Client: The target is Glutaredoxin 2 from Thermovibrio, and the binder is a minibinder of 82 residues.
Target sequence: MRLLFFSSARCSVCEPLKEKVKAAAEEFGVEFKELPLEQFPQEAAQRLIFSAPTVVAEEEGRELRRWSGVFSVESVREFLRRYKS
Starting binder sequence: PLEEIIERLKKLKKEELKQVLEILKMMEEGADEEEMREKVREYKRKHGPNVAELIYSVVMASRNPEILKKLIKVVEELIKEQ

In silico complex, binder last:
């Protein structure tokens, strides 16, 4: 399983949120990858990412869950805790 | 860029253009992201990944309200030509 963090240069909250989500992924031994929308348009299109920030949890190309818009890092942590338990 | 999107739209079949118009109308009416995502997934199943990618590009460009209005008019005209 890995977390994909879709970010944008125009997203002022993305950098601090990214650091918190990355730390959560590391806590549970989950791979973390940042994908700026401006640099990864095909990956964003493949997953129908309409806005930043968006976090996608996936395994072997299958989406398990996503968080978009207003969400807490704790909701991401709770998902990881359940999945890795 | 808008001009590339318009050139790609000109190559679509009438049925595909009607699907693009449906998405644009959904945006004009305030559909949320999950509604839009499910509709684009439906079109990917019907028309394949290349048409779905174009529709995604249309949606992303149409987040600007003036571009949304322009693309609606462009697609309506393309449908009328066929």
């Amino acid at each position: 399983m890995r977390l994909l963090f879709f970010s944008s240069a125009r997203c002022s909250v993305c950098e601090p949120l990214k650091e918190k989500v990355k730390a959560a992924a590391e806590e549970f031994g989950v791979e973390f990858k940042e994908l700026p929308l401006e640099q990864f348009p095909q990956e964003a299109a493949q997953r129908l990412i309409f806005s930043a920030p968006t976090v996608v949890a996936e395994e072997e190309g299958r989406e398990l869950r996503r968080w978009s818009g207003v969400f807490s890092v704790e909701s991401v942590r709770e998902f990881l805790r359940r999945y890795k338990s | 860029p808008l001009e590339e999107i318009i050139e790609r739209l000109k190559k679509l079949k009438k049925e595909e253009l009607k699907q693009v118009l449906e998405i644009l109308k959904m945006m004009e009416e305030g559909a949320d992201e999950e509604e839009m995502r499910e509709k684009v997934r439906e079109y990917k199943r019907k028309h394949g990944p290349n048409v779905a990618e174009l529709i995604y590009s249309v949606v992303m460009a149409s987040r600007n309200p003036e571009i949304l209005k322009k693309l609606i008019k462009v697609v309506e005209e393309l449908i009328k030509e066929q």

Consultant: Whether a replacement helps or hurts binding is a computer prediction throughout, as are the structures, and no experiment has checked either.

Client: The first candidate is E33D + S57F, made on the starting design. How does it do?

Consultant: A predicted gain, so both replacements carry forward and this becomes the incumbent. Position 33 is on the binder's helix 3, where Glu33 rests against target Phe50 and hydrogen-bonds to target Ser51. Asp33 does both jobs with a shorter acid. On helix 4, Ser57 has no steady partner, while Phe57 lies against target Pro41 and Ala45. That new nonpolar contact may explain the gain, though the two replacements are not tested apart.

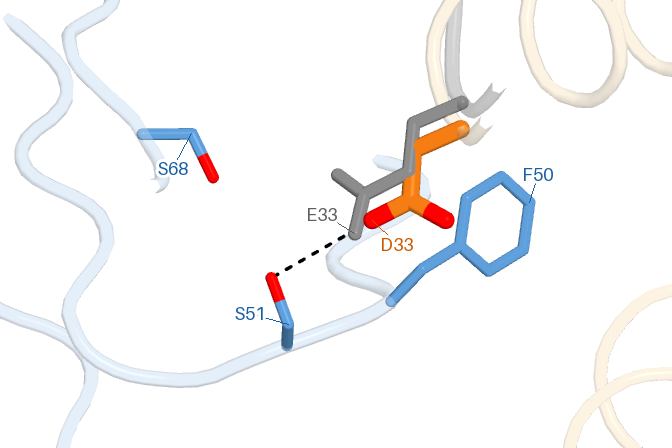
E33D, with the old side chain in gray, the new one in orange, and target Phe50, Ser51 and Ser68 in blue. Only one of the repeated predictions is pictured each time, with dashes for its possible hydrogen bonds; only those that persist from model to model count as bonds in the text.

Client: Next, R37N + R41A on that incumbent. Both remove a positive charge from helix 3, near the target's own Arg66. What happens?

Consultant: Binding is predicted to diminish sharply, and the incumbent stays. Arg37 does a lot there: its side chain hydrogen-bonds to the backbone of target Leu48 and lies along Leu48, Phe50 and Arg66. Arg41 has only the nearby like charge of Arg66. The model finds no reliable placement for the candidate, so its new contacts cannot be read. One inference is that the shorter Asn37 cannot replace Arg37's reach, and that easing the charge repulsion does not make up for it.

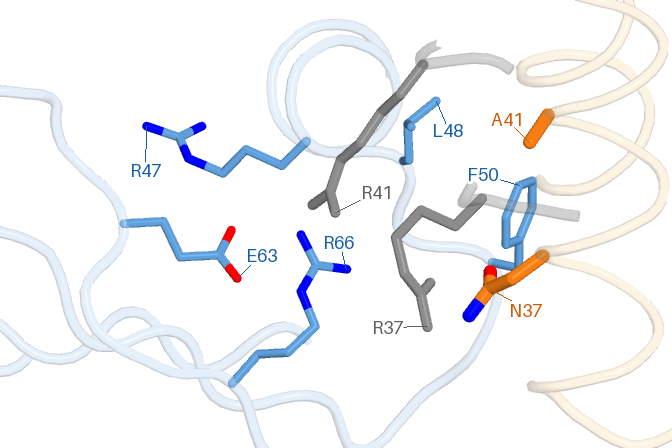
R37N and R41A, shown with target Arg47, Leu48, Phe50, Glu63 and Arg66.

Client: What if position 37 keeps its positive charge? The candidate is R37K + F57L.

Consultant: A large predicted loss; the incumbent is unchanged. Lys37 keeps the charge but not Arg's broad, flat end group, and Leu57 is nonpolar but lacks the aromatic ring that Phe57 sets against Pro41 and Ala45. Again the modelled placement is too uncertain to show which contacts survive. Charge alone may not be enough at 37, but the change at 57 could be equally to blame.

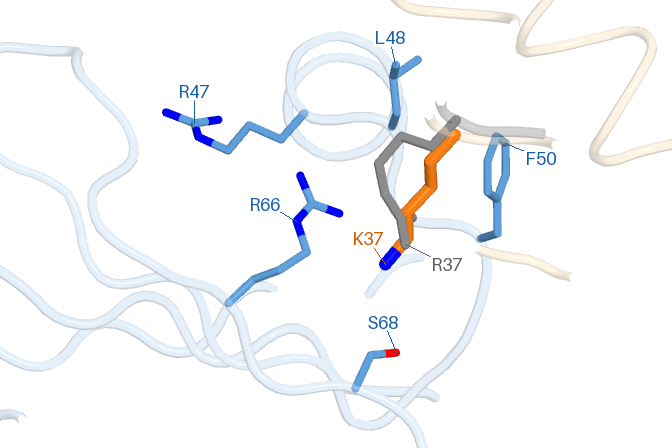
R37K, laid onto the earlier design's pose, with target Arg47, Leu48, Phe50, Arg66 and Ser68.

Client: And R37T + F57I, which puts a small polar residue at 37 and a branched nonpolar one at 57?

Consultant: This too is predicted to diminish binding by a wide margin, so neither replacement is kept. Thr37 is much shorter than the Arg that spans Leu48, Phe50 and Arg66, and Ile57 has no ring to offer Pro41 and Ala45. No dependable pose emerges. The likeliest reading is lost reach at 37, lost aromatic surface at 57, or both; the pair cannot separate them.

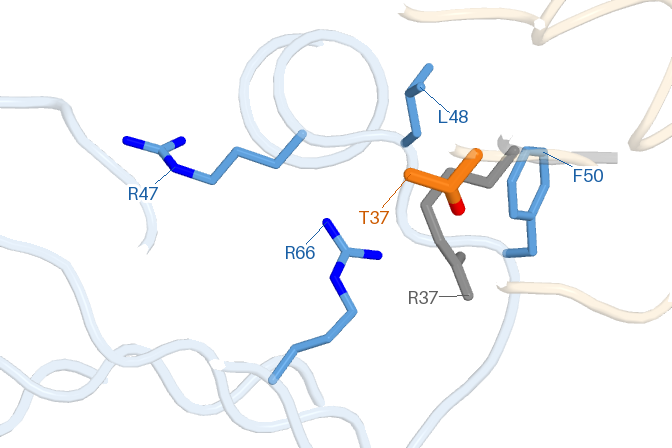
R37T, shown with target Arg47, Leu48, Phe50 and Arg66.

Client: Now helix 4, with Y56L + R63F. In the incumbent, Tyr56 touches target Ala44, Ala45, Leu48, Ile49 and Phe50, and its side chain hydrogen-bonds to the backbone of Ile49. Arg63 hydrogen-bonds to the backbone of Phe50. What do the replacements do?

Consultant: They bring a large predicted loss, and the incumbent holds. Leu56 keeps only faint contact with Ala45 and Leu48, and it cannot make Tyr's hydrogen bond. Phe63 does find nonpolar company in target Leu37, Pro41, Ala44 and Phe50, but the whole binder shifts. Asp33 now pairs with Arg66, while Arg37 loses its hydrogen bond to Leu48. Losing Tyr56's ring and hydroxyl probably costs more than Phe63 brings in.

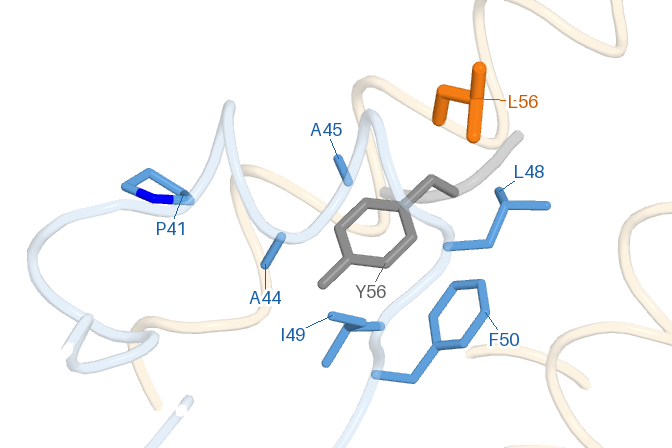
Y56L, shown with target Pro41, Ala44, Ala45, Leu48, Ile49 and Phe50.

Client: M60A + R63W also changes helix 4. Met60 lies against target Phe50, beside Arg63's hydrogen bond. Does the swap help?

Consultant: No, the predicted loss is large and the incumbent remains. Ala60 gives up most of Met's nonpolar bulk, and Trp63 puts a large ring where a charged, flexible chain was. The model cannot place this candidate with confidence, so the contacts do not say which change matters more. A plausible inference is that Ala60 leaves Phe50 poorly covered.

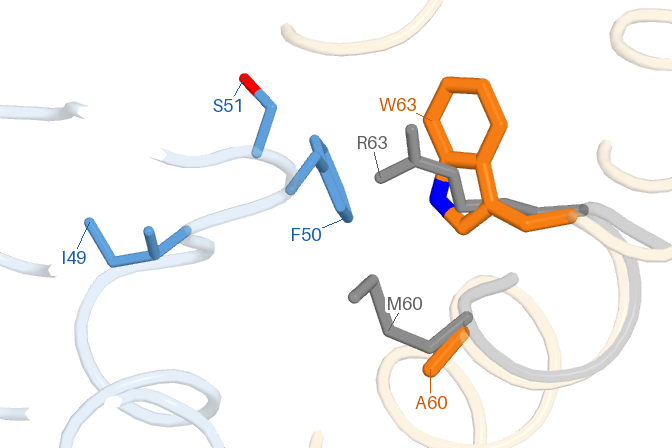
R63W and M60A, laid onto the earlier design's pose, with target Ile49, Phe50 and Ser51.

Client: Then E53K + V59I. Glu53 is at the start of helix 4, only grazing target Gln42 and Ala45, while Val59 sits against Phe50.

Consultant: Predicted binding is essentially level, so the incumbent is not replaced. Lys53 gains a hydrogen bond to Gln42, and Ile59 stays against Phe50 with a slightly larger nonpolar side chain. Meanwhile Asp33 loses its hydrogen bond to Ser51. The polar gain and loss may roughly cancel.

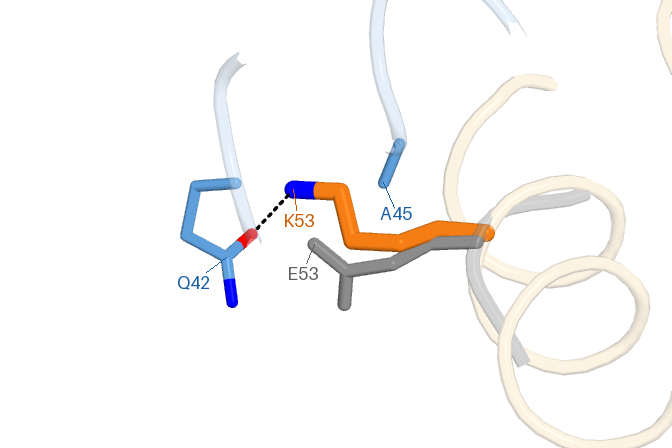
E53K, shown with target Gln42 and Ala45.

Client: D33S + R63M trades two charged residues for uncharged ones. Where does that land?

Consultant: Also about even in the predictions, and the incumbent stays. Ser33 only brushes Phe50 and no longer hydrogen-bonds to Ser51. Met63 gives up Arg's hydrogen bond to the backbone of Phe50 but lies against that residue's ring instead. Nonpolar contact from Met63 may offset the lost polar ones, which would mean position 63 does not depend on its hydrogen bond.

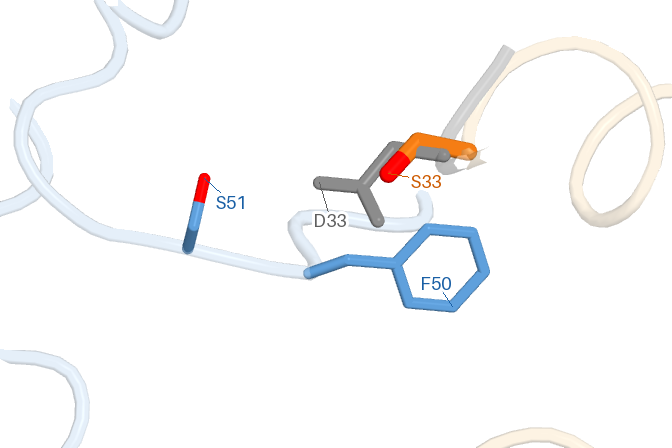
D33S, shown with target Phe50 and Ser51.

Client: R41F + Y56M puts an aromatic residue on helix 3 and takes one off helix 4. The outcome?

Consultant: A steep predicted loss, with nothing carried forward. Met56 is nonpolar and fairly long, but it has neither the ring nor the hydroxyl with which Tyr56 serves the stretch from Ala44 to Phe50. Phe41 removes a charge near Arg66. The modelled pose is too unsure to reveal new contacts, though the loss of Tyr56 is a reasonable suspect.

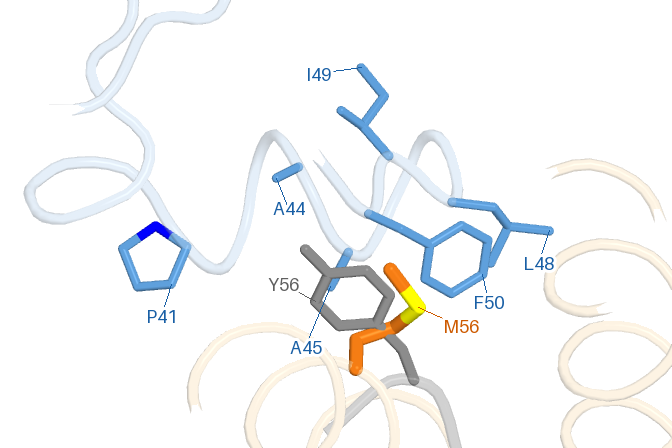
Y56M, shown with target Pro41, Ala44, Ala45, Leu48, Ile49 and Phe50.

Client: Position 56 comes up again in K44L + Y56I. Lys44, at the far end of helix 3, scarcely meets target Gln46.

Consultant: Binding is predicted to fall heavily, and the incumbent keeps its Tyr. Ile56 is a third nonpolar stand-in without a ring or hydroxyl, and no trustworthy placement results. Since Lys44 has so little contact to lose, the change at 56 is the likelier cause, though the pair does not prove it.

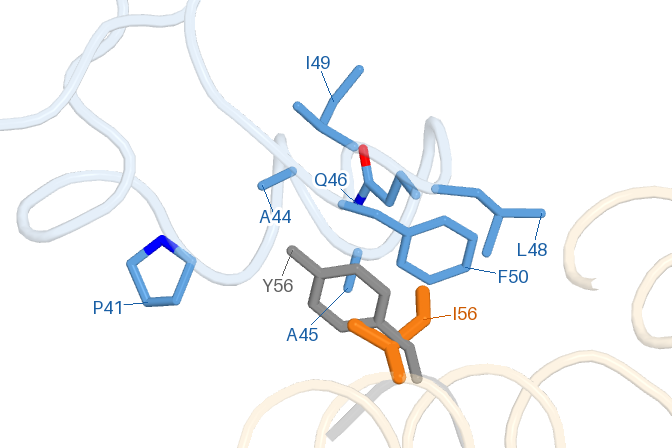
Y56I, laid onto the earlier design's pose, with target Pro41, Ala44, Ala45, Gln46, Leu48, Ile49 and Phe50.

Client: M36V + V59W alters two residues that both lie against Phe50, one from helix 3 and one from helix 4. One shrinks, the other grows.

Consultant: The result is a large predicted loss, so Met36 and Val59 stay in the incumbent. Val36 is shorter than Met, and Trp59 is far bulkier than Val. The new contacts cannot be read with any confidence. A poor fit around Phe50 is the natural inference, from too little side chain at 36, too much at 59, or both.

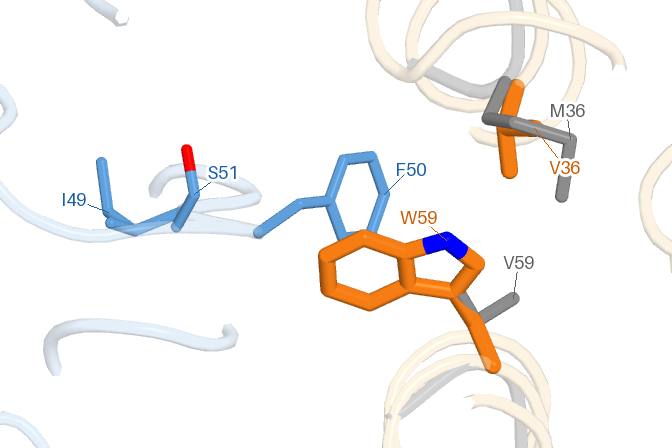
V59W and M36V, laid onto the earlier design's pose, with target Ile49, Phe50 and Ser51.

Client: V40Q + R63Q brings in two Gln residues. Val40 is on helix 3, against target Leu48.

Consultant: A predicted loss, plain but not among the largest; the incumbent stands. Gln40 still touches Leu48 and adds Phe50, and Gln63 keeps the hydrogen bond to the backbone of Phe50. The losses are elsewhere: Asp33 leaves Phe50, and Arg37 drops its hydrogen bond to Leu48. Setting a larger polar side chain against nonpolar Leu48 may disturb these neighbors.

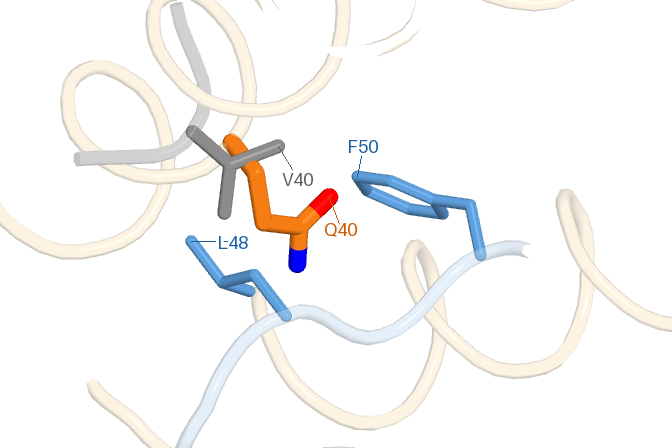
V40Q, shown with target Leu48 and Phe50.

Client: Here V59I returns, this time as K44L + V59I.

Consultant: It is predicted to diminish binding, by a plain margin, and the incumbent is kept. Leu44 has no steady target contact, Ile59 remains against Phe50, and Asp33 loses its hydrogen bond to Ser51. That same loss accompanied V59I in the level E53K pairing, so it hardly explains the drop. The contacts leave the cause open.

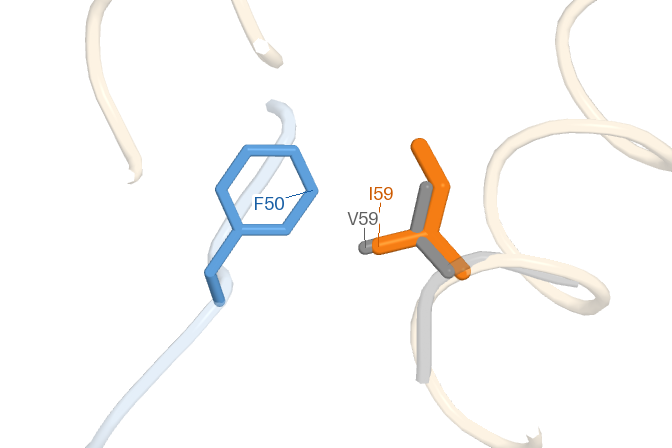
V59I, shown with target Phe50.

Client: V59I + R63K pairs it with a different partner, one that keeps the positive charge at 63.

Consultant: This is a predicted gain, and the candidate becomes the incumbent with Ile59 and Lys63 carried forward. Ile59 still covers Phe50. Lys63 gives up Arg's hydrogen bond to the backbone of Phe50 and rests against its side chain instead, while Asp33's bond to Ser51 goes. Extra nonpolar contact on Phe50 may outweigh the lost hydrogen bonds. The credit belongs to the pair.

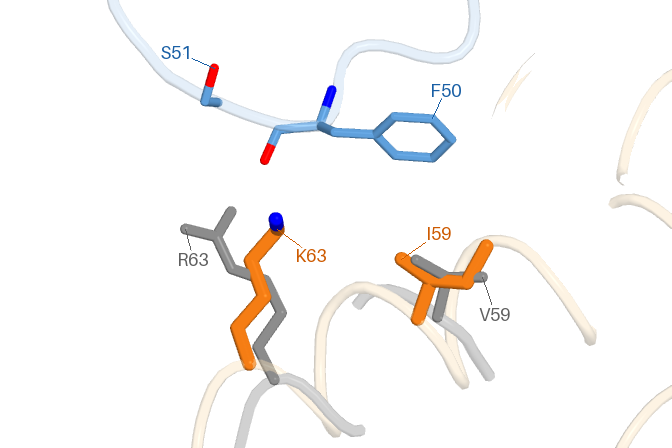
R63K and V59I, shown with target Phe50 and Ser51.

Client: On this new incumbent, V40A + I59V trims both side chains. Does it matter?

Consultant: Very much: the predicted loss is large, and the incumbent is unchanged. Ala40 still meets Leu48 and Val59 still meets Phe50. Asp33 even regains its hydrogen bond to Ser51, but Arg37 loses its own to the backbone of Leu48. Reduced nonpolar bulk may be the reason, although the contacts alone do not account for so big a drop.

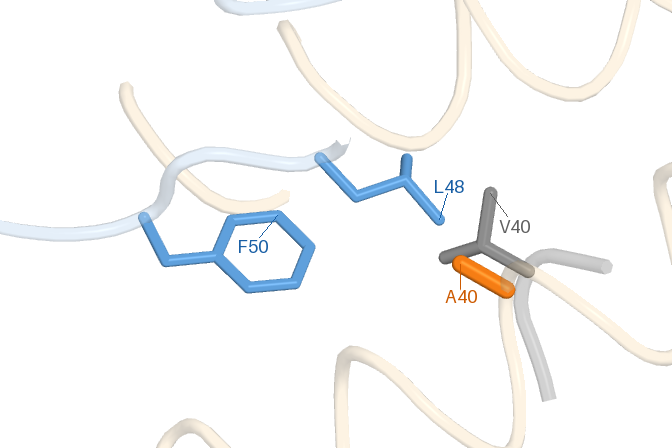
V40A, shown with target Leu48 and Phe50.

Client: I59L + K63R keeps the character of both residues, nonpolar at 59 and positive at 63.

Consultant: Even so, it is a predicted loss of plain size, and Ile59 and Lys63 stay. Leu59 holds its place against Phe50, but Arg63 only skims that residue where Lys63 lay firmly on it. The weaker cover from 63 is a likely contributor, with Leu59's different shape not ruled out.

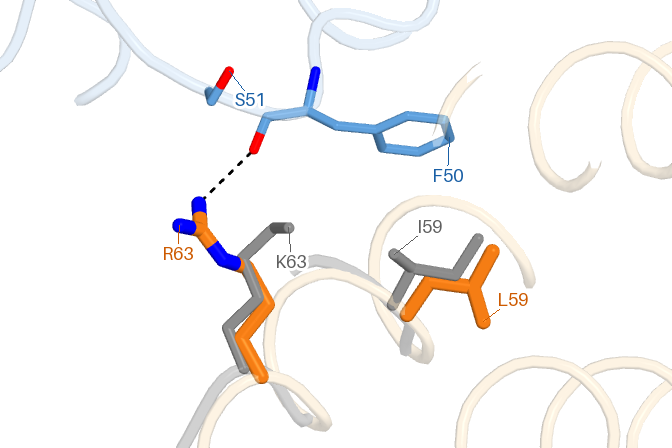
I59L and K63R, shown with target Phe50 and Ser51.

Client: And V40T + V74I? Val74 is on helix 5, with no steady contact to the target.

Consultant: No real change is predicted, so the incumbent stays. Thr40 still lies against Leu48, Ile74 stays clear of the target, and Asp33 recovers its hydrogen bond to Ser51. Thr is close to Val in size, which may be why position 40 accepts it.

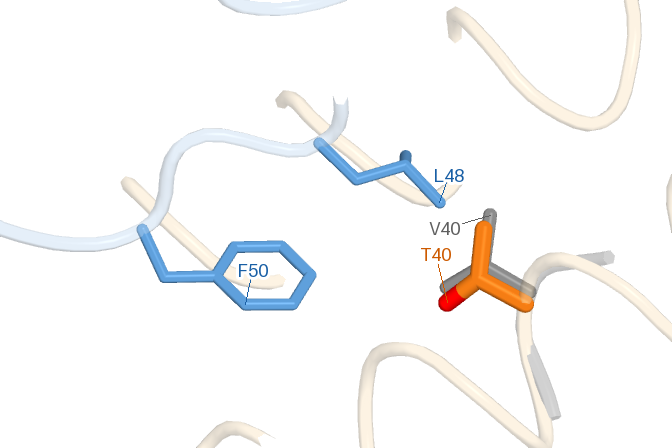
V40T, shown with target Leu48 and Phe50.

Client: Which design comes out on top, then?

Consultant: The incumbent from V59I + R63K. It differs from the start by E33D, S57F, V59I and R63K, and its predicted gain over the start is large.
Final binder sequence: PLEEIIERLKKLKKEELKQVLEILKMMEEGADDEEMREKVREYKRKHGPNVAELIYFVIMASKNPEILKKLIKVVEELIKEQ

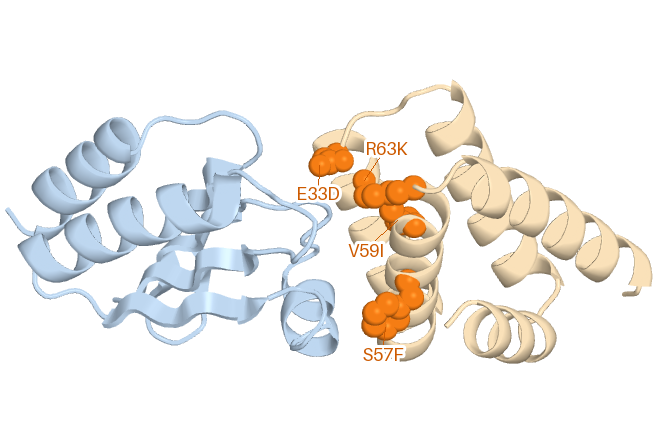
The whole final complex, target pale blue and binder pale orange, with the side chains that differ from the start as orange spheres.

Client: What does this target want from a binder?

Consultant: The predictions favor two helices closing around the loop from Leu48 to Ser51, with Phe50 at the center. Tyr56 looks most important: Leu, Met and Ile all coincide with large losses, so a ring with a hydroxyl is the safe choice. Arg37 comes next, as Asn, Lys and Thr all fare badly, though always alongside another change.

Around Phe50, the predictions favor medium-sized nonpolar side chains: Met at 36 and 60, and Ile at 59. Trp at 59 or Ala at 60 is best avoided, with the caution that each was tried in a pair. Position 63 favors Lys lying against Phe50; Met looks tolerable, while Phe and Trp appear only in failing pairs. Position 40 suits Val or Thr against Leu48, with Gln and Ala less promising. Phe57 suits Pro41, and Leu or Ile there is doubtful.

Asp33's hydrogen bond to Ser51 seems dispensable, since the best design lacks it. Nor is the like charge near Arg66 a reason to give up Arg37, whose other contacts appear to be worth more.